# Minibinder variants against a Streptomyces PqqD family protein

The target is a PqqD family protein from Streptomyces, or possibly one domain of it. Its site spreads across a set of β-strands, their connecting loops and the neighbouring helices. The binder has 63 residues, folded into three strands followed by two helices.

Target sequence: MPLLQLTERTAFDPADGAGILLGGSQGDYFELNPVATLMLQAALRYDTAEEAVSHLRERIDASEDTLREGLADLTAQLAEKRLAEPGRTPTSSS

Starting binder: SPNYVIIDEDGNRYPYNPSEYYEFPDLSLQELLKRLEEREKMVKKPEATKIVIEIVKEYIKEQ

The predicted pose of the binder on its target:
């Protein structure tokens, strides 16, 4: 189960590193910069922050703490906008 | 304060300002669709772009 899952009717197009998020009841549209695009791709792909950060360090020159903070900030903002939510594990129900 | 740099496959560095994670252009759905159709022509792997295009078309029909 990845760190993050997109909510229903939310679509993500990472394209060539200039990502687009589309979601919400009115088709809200968000253009992501390349850093945010990489972070969201990692959050959708990897099960843990450690794996996601390890991957991100291959593409982004920043400390692990900086990447963790940025990843947490991005996921919180996406959750606030109801575009994404934390991934569900087999031991958790909601 | 965080300093983000993207390193491409050739090792080139592209610094990015974290306060610019995302932008929210004030576009009509029709103008958004037009942008997405141009993007579809330009990207290497347009499958995700095609999915977003279909969702936007559904939103337009719901108006």
């Amino acid at each position: 189960m990845p760190l993050l899952q997109l909510t229903e009717r939310t679509a993500f197009d990472p394209a060539d590193g200039a990502g687009i998020l589309l979601g919400g009841s009115q088709g809200d549209y968000f253009e992501l910069n390349p850093v945010a695009t990489l972070m969201l791709q990692a959050a959708l792909r990897y099960d843990t922050a450690e794996e996601a950060v390890s991957h991100l360090r291959e593409r982004i020159d920043a400390s692990e703490d900086t990447l963790r903070e940025g990843l947490a900030d991005l996921t919180a903002q996406l959750a606030e906008k109801r575009l994404a939510e934390p991934g569900r594990t087999p031991t958790s129900s909601s | 304060s965080p300093n983000y740099v993207i390193i491409d496959e050739d090792g080139n560095r592209y610094p990015y300002n974290p306060s610019e994670y995302y932008e929210f252009p004030d576009l009509s759905l029709q103008e958004l669709l037009k942008r997405l159709e141009e993007r579809e022509k330009m990207v290497k792997k347009p499958e995700a772009t095609k999915i977003v295009i279909e969702i936007v078309k559904e939103y337009i029909k719901e108006q």

Every structure and outcome here comes from prediction, and none has been measured. Each design is made from the best one so far, the template, and compared with it. Mutations always refer to the binder.

## 1. E23R and Y59V

Binder E23, in the third strand, pairs its backbone with target E31. Binder Y59, in the second helix, lies against target R9, L22, Q26 and G27 and hydrogen-bonds to the backbone of G24. The design scores about level with the template, which stays.

R23 keeps the backbone pairing, which needs no particular side chain. V59 only grazes the target, and the salt bridge from binder E62 to target R9 disappears. The contacts do not explain why these losses are tolerated.

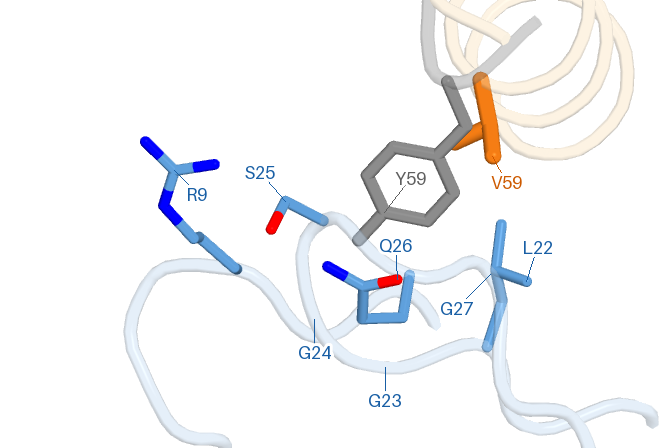
Y59V near target R9, L22 and G23 to G27, with the old side chain in gray, the new one in orange and target residues in blue. The close-ups each come from a single predicted structure, whose polar contacts are dashed; some don't hold up in repeat predictions, and the text doesn't count them.

## 2. E20H and E23W

Both glutamates make backbone hydrogen bonds, loop residue E20 to target N33 and E23 to target E31. Replacing them is predicted to be harmless but no improvement, so the template is unchanged.

H20 pairs with the backbone of target N33, and W23 rests on target D28, F30 and K81. Binder Y22 takes over the pairing with target E31. The strand seems to trade one set of backbone partners for a comparable one.

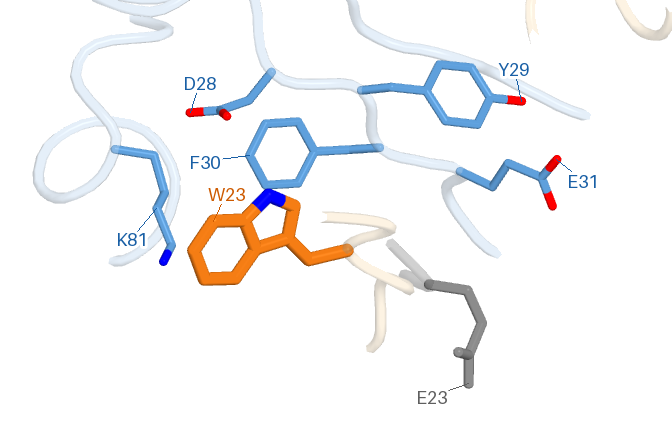
E23W beside target D28, F30, E31 and K81.

## 3. P18G

Binder P18 sits in the loop before the third strand and has no lasting contact with the target. With glycine there, the design scores far above the template and replaces it.

The G18 backbone hydrogen-bonds to target N33, whose backbone partner switches from binder Y21 to E20. Y21 leaves target A36 for F30 and L32. Proline restricts the backbone and lacks an amide hydrogen, so glycine probably frees the loop to seat the following strand more favorably.

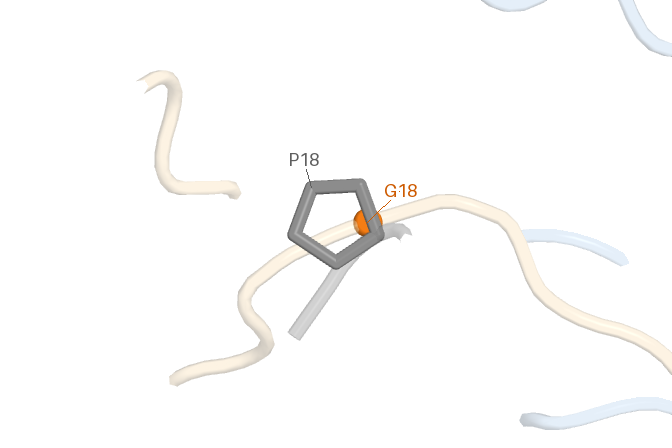
P18G in the binder, with no target residue near enough to be drawn.

## 4. R13W

Binder R13, in the second strand, forms a salt bridge with target D61. The tryptophan variant is a much poorer predicted binder and is dropped.

W13 finds no stable partner, and binder Y21 loses its hydrogen bond to target Q77. A bulky neutral ring cannot supply the charge that complements the aspartate, which is the likely source of the penalty.

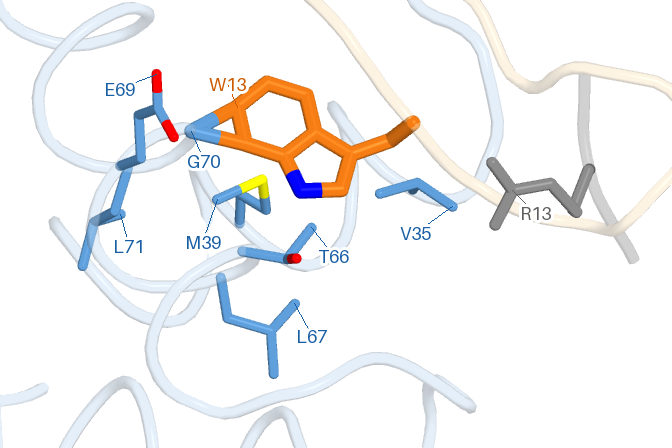
R13W with target V35, M39, T66 and L67, the old binder superimposed on the new pose.

## 5. P2Q

In this template, P2 near the binder's N-terminus makes no consistent contact with the target. The mutation is predicted to be very harmful, and proline stays.

Q2 touches target T66 and hydrogen-bonds to E69, while the bond from binder Y21 to target Q77 is lost. These changes hardly account for so large a drop, and they show that added contacts need not improve a design.

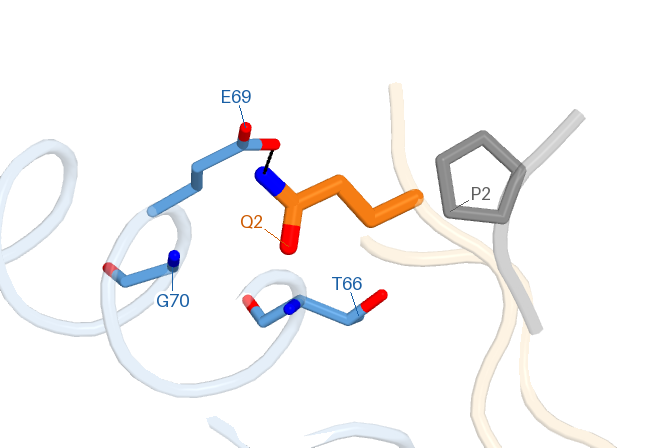
P2Q next to target T66, E69 and G70.

## 6. I7F and K44L

Binder I7, in the first strand, pairs with the backbone of target R59. Binder K44, between the helices, leans on target D16 and makes a backbone hydrogen bond to it. The double mutant scores below the template and is set aside.

F7 adds contacts with target R59 and D61, whereas L44 keeps only the backbone bond. Removing a positive charge beside an aspartate may be costly, or the larger ring may fit awkwardly. The two effects cannot be separated here.

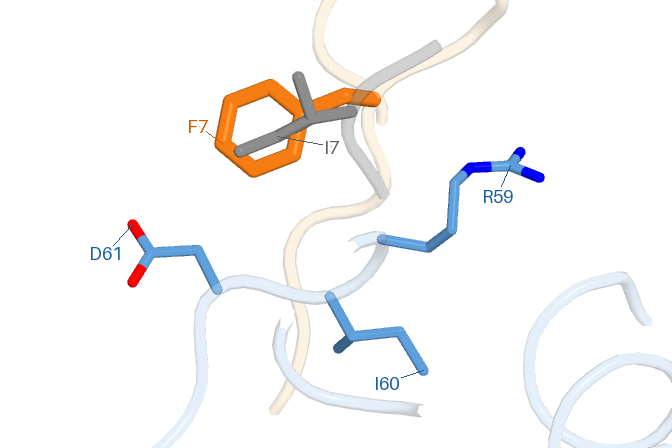
I7F alongside target R59, I60 and D61.

## 7. R13K

Lysine keeps the positive charge with which binder R13 pairs with target D61. By the model, this design is far less likely to bind, so arginine is retained.

K13 scarcely reaches the aspartate, and binder G18 and E20 lose backbone bonds to target N33. Taken with R13W, this suggests that the position needs arginine's length and forked guanidinium group as well as its charge.

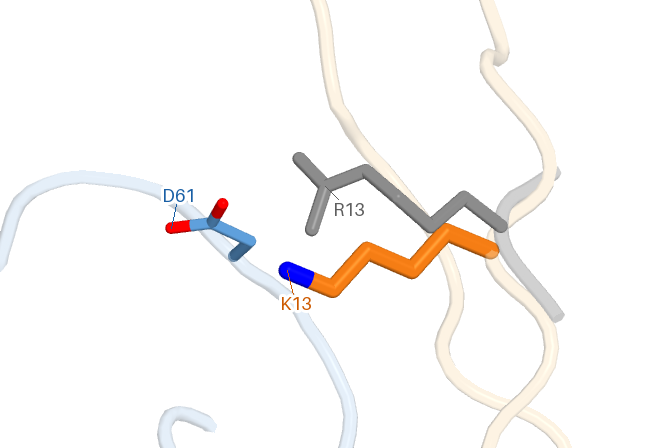
R13K and target D61.

## 8. E23Q

In the current template, binder E23 lies on target F30 and forms a salt bridge with K81. The glutamine variant scores far below the template and is not kept.

Q23 hydrogen-bonds to target E31 instead, and binder Y21 again pairs with target N33, much as at the start. The salt bridge probably holds the strand in the position it takes after P18G. That would fit designs 1 and 2, where E23 has no such bridge to lose.

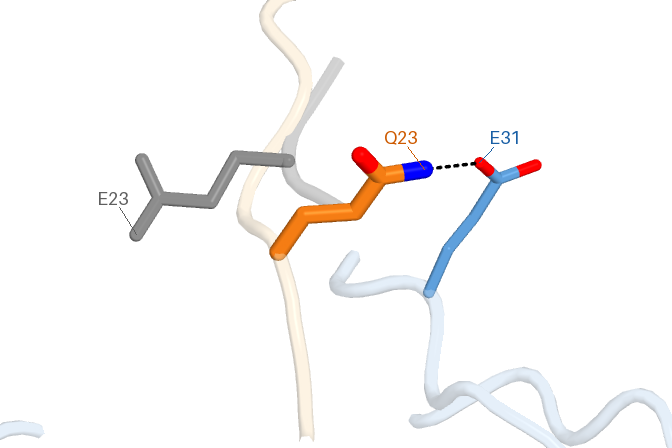
E23Q beside target E31, with the old binder overlaid on the new pose.

## 9. E62Y

Binder E62, at the end of the second helix, makes a salt bridge with target R9. Tyrosine is predicted to be strongly harmful, and the template stands.

Y62 makes no persistent contact, and the distant binder residues G18 and E20 lose backbone bonds to target N33. The missing charge pair is a plausible cause, although design 1 loses the same bridge with no net cost, so its value may depend on context.

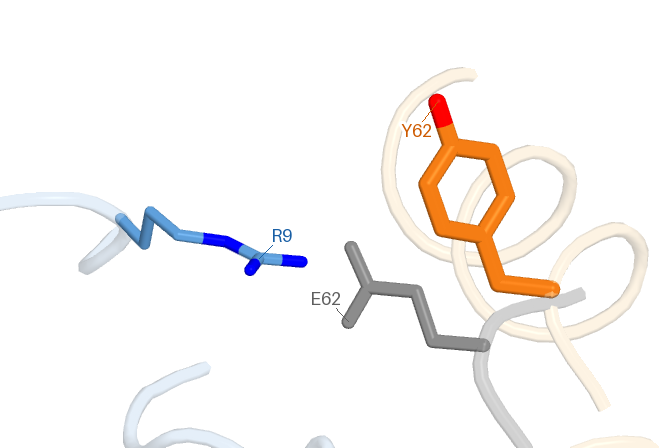
E62Y and target R9.

## 10. E20Q

Binder E20 holds target N33 through backbone hydrogen bonds. Exchanging its acid for an amide gives a much poorer predicted binder, which is discarded.

Q20 keeps the backbone pairing but loses a further hydrogen bond to target N33. That may loosen the loop, but it is a small visible change for so large an effect.

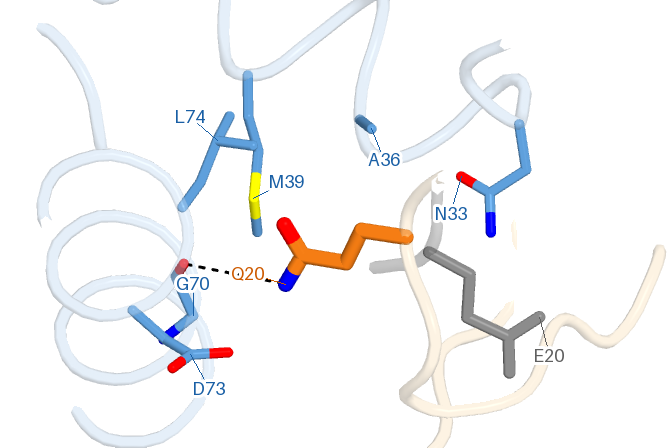
E20Q among target N33, A36, M39, G70, D73 and L74.

## 11. I6Y and S19P

Binder I6, in the first strand, sits against target P34, V35 and L38, while loop residue S19 touches target A36. The design scores above the template and takes its place, carrying both mutations along with P18G.

Y6 stays on target P34 and L38 and adds a hydrogen bond to R59. P19 nestles among target V35, A36, M39, G70 and L74. Its nonpolar ring should suit this hydrophobic patch better than serine and may also stiffen the loop, but either mutation could be responsible for the gain.

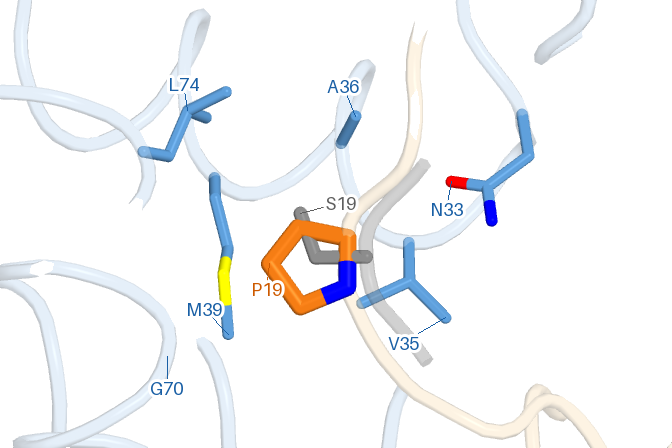
S19P amid target V35, A36, M39, G70 and L74.

## 12. E20Q

The same mutation is now made in the new template, where binder E20 still uses its backbone to hold target N33. This time it is predicted to be harmless, though without benefit, and glutamate stays.

Q20 preserves all of that hydrogen bonding, unlike in design 10. Perhaps Y6 and P19 steady the region enough for this side chain to matter less. A mutation's effect can depend heavily on the sequence around it.

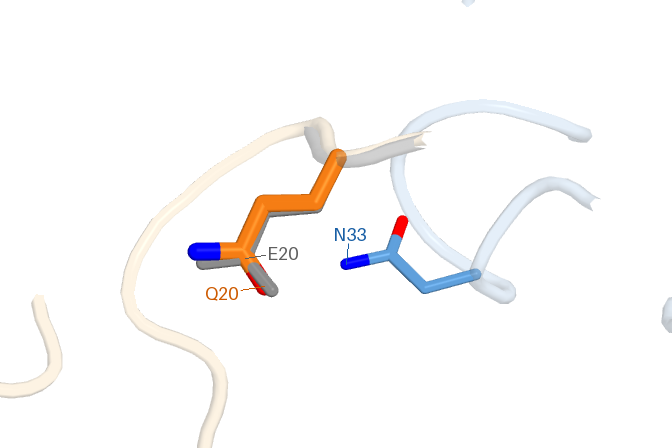
E20Q next to target N33.

## 13. V5I

Binder V5, in the first strand, pairs its backbone with target D61. Isoleucine scores about the same and is not carried forward.

I5 keeps the pairing and adds some packing against the aspartate. Both side chains are β-branched and suit a strand, which is probably enough where the backbone makes the main contact.

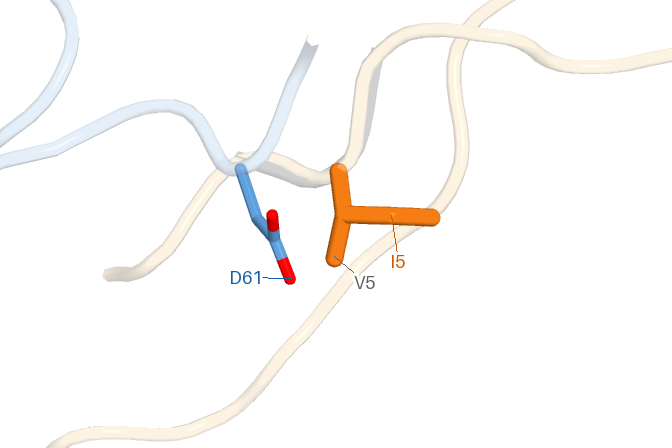
V5I beside target D61.

## 14. F24S and A48L

Binder F24, just past the third strand, pairs with the backbone of target Y29 and lies across Y29 and E31. Binder A48, in the second helix, touches target D13. Together the mutations make binding less likely, by the model, and neither is kept.

S24 retains the pairing and hydrogen-bonds to target E31, while L48 extends to target P14. Elsewhere, the salt bridge from binder E23 to target K81 breaks. Lost aromatic packing or crowding by the leucine could each contribute.

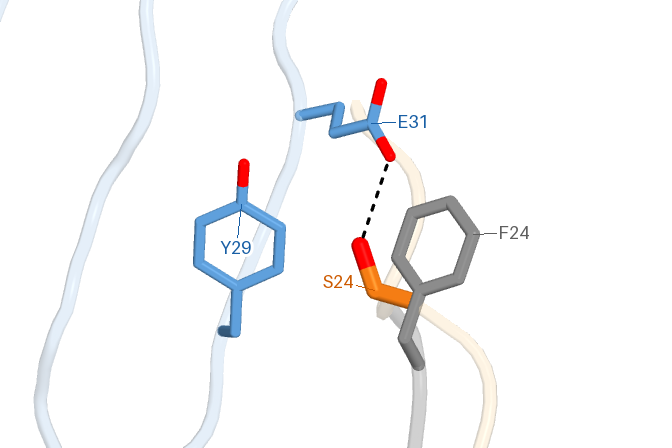
F24S with target Y29 and E31.

## 15. Y16F and E23L

Binder Y16, in the second strand, covers target N33, P34 and V35. Binder E23 touches target F30 and bridges to K81, but also sits near the like charge of target D28. This design is a poorer predicted binder, so the template remains.

F16 keeps the tyrosine's contacts. L23 rests on target D28 and F30 but cannot form the salt bridge. Given E23Q, the lost charge is the likelier cause, although Y16F is not tested alone.

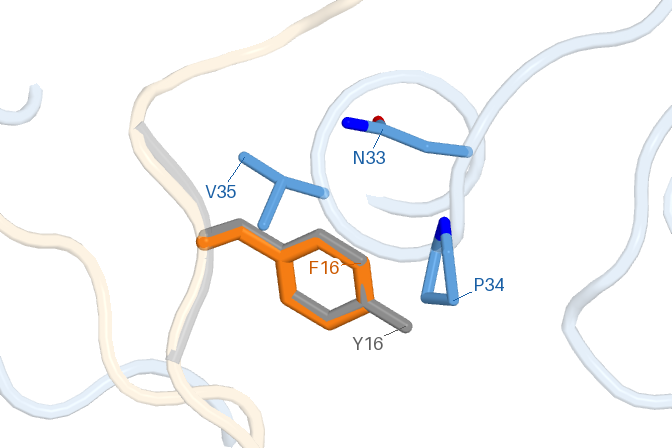
Y16F against target N33, P34 and V35.

## 16. N3V

Binder N3, at the start of the first strand, only brushes target D61, A62 and T66. Valine is predicted to make no real difference, and asparagine stays.

V3 is similarly peripheral, which probably explains the tolerance. A salt bridge from binder R35 to target E31 also disappears without evident cost.

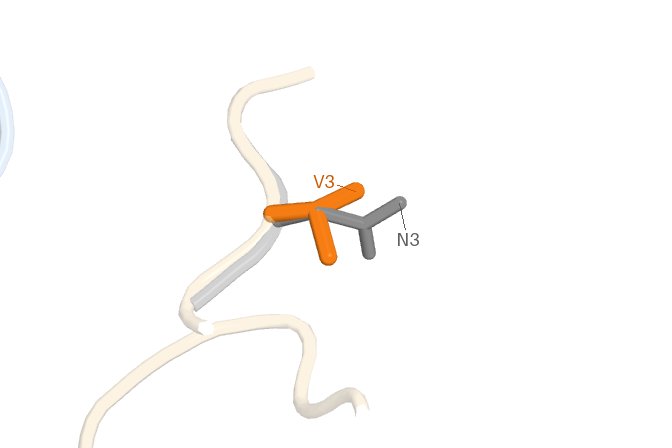
N3V in the binder, with no target residue close enough to show.

## 17. V52F

Binder V52, in the second helix, contacts target L22. The phenylalanine variant scores below the template and is dropped.

F52 spreads over target A11, F12, D13, I20, L21 and L22. The contacts give no direct reason for the decline, but the ring may be too large for the helix to sit comfortably against these strands.

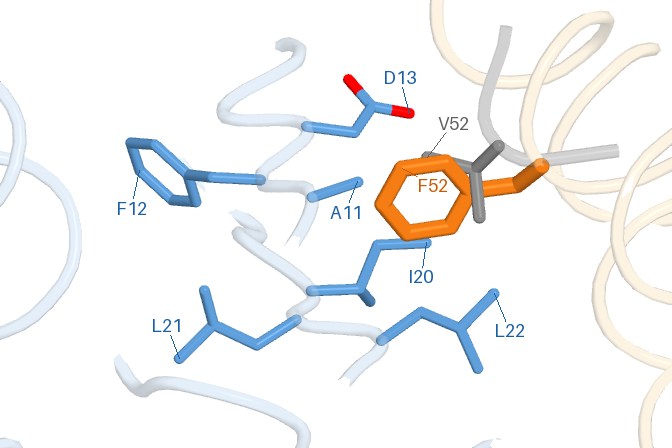
F52 replacing V52 over target A11 to D13 and I20 to L22.

## 18. I55L

One helical turn further along, binder I55 also touches target L22. Leucine is predicted to be helpful, and this design becomes the template.

L55 keeps that contact and reaches target R9 and T10, while binder V52 gains target A11 and binder Y59 gains target Q26. Leucine is the same size as isoleucine but branches further from the backbone and favors helices, so it probably improves the fit without adding bulk.

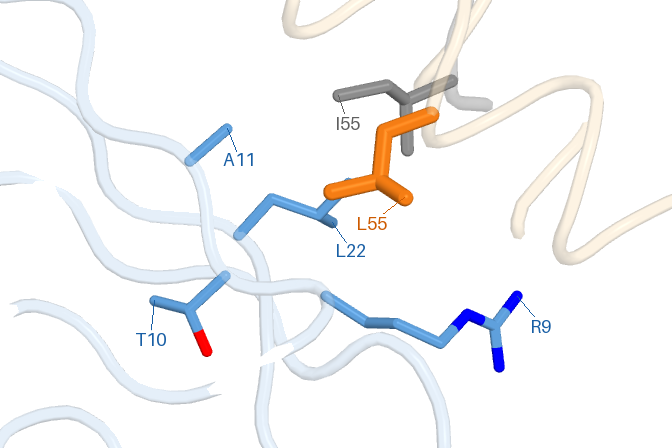
I55L near target R9, T10, A11 and L22.

## 19. Y21W

Binder Y21, in the third strand, sits among target F30, L32, Q77 and K81 and hydrogen-bonds to Q77. Tryptophan scores about level with the template, so tyrosine is retained.

W21 keeps these interactions and extends to target L21, L74, L78 and L83. Meanwhile, binder V43 and K44 lose their contacts with target A15 and D16. The pocket appears to accept a larger ring, with any gain perhaps offset by those losses.

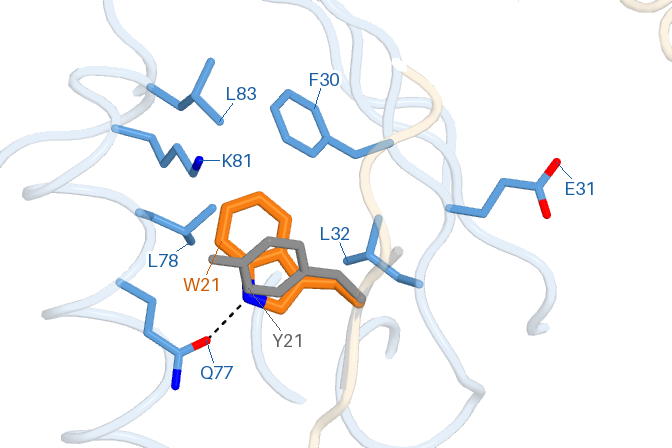
Y21W surrounded by target F30, L32, Q77, L78, K81 and L83.

## The best design and what the target favors

Design 18 is the best of the series. It carries I6Y, P18G, S19P and I55L, scores far above the starting binder and has a confidently predicted interface.

Final binder: SPNYVYIDEDGNRYPYNGPEYYEFPDLSLQELLKRLEEREKMVKKPEATKIVIELVKEYIKEQ

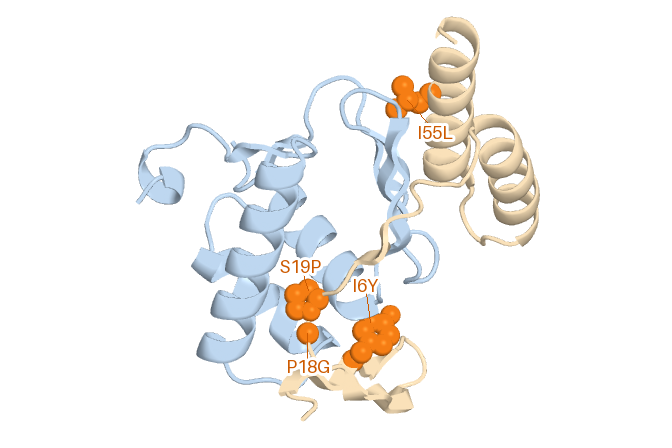
The final complex, with the target in pale blue, the binder in pale orange and side chains that differ from the start as orange spheres.

The predictions favor a binder that pairs backbones with the target in two regions. Binder V5 and I7 pair with target D61 and R59, and binder E20, Y22 and F24 pair with target N33, E31 and Y29. Glycine at binder position 18 brings the largest gain, apparently by letting the latter stretch shift into place. Proline at 19, on the hydrophobic patch between the target's helices, and tyrosine at 6 are favored as a pair.

Around this framework, the models prefer arginine at binder position 13 for target D61, glutamate at 23 for target K81 and glutamate at 62 for target R9. Once G18 is present, every replacement tried at these positions scores lower, even the conservative R13K and E23Q.

Packing in the best model comes from binder Y4 and Y16 around target V35, a large aromatic residue at binder position 21 against target F30 and L32, and the second helix over target L22. On that helix the predictions favor modest aliphatic side chains, valine at 52 and leucine at 55. They argue against an aromatic ring at 52, glutamine in place of binder P2, and the combinations I7F with K44L and F24S with A48L, even though each of these makes new contacts.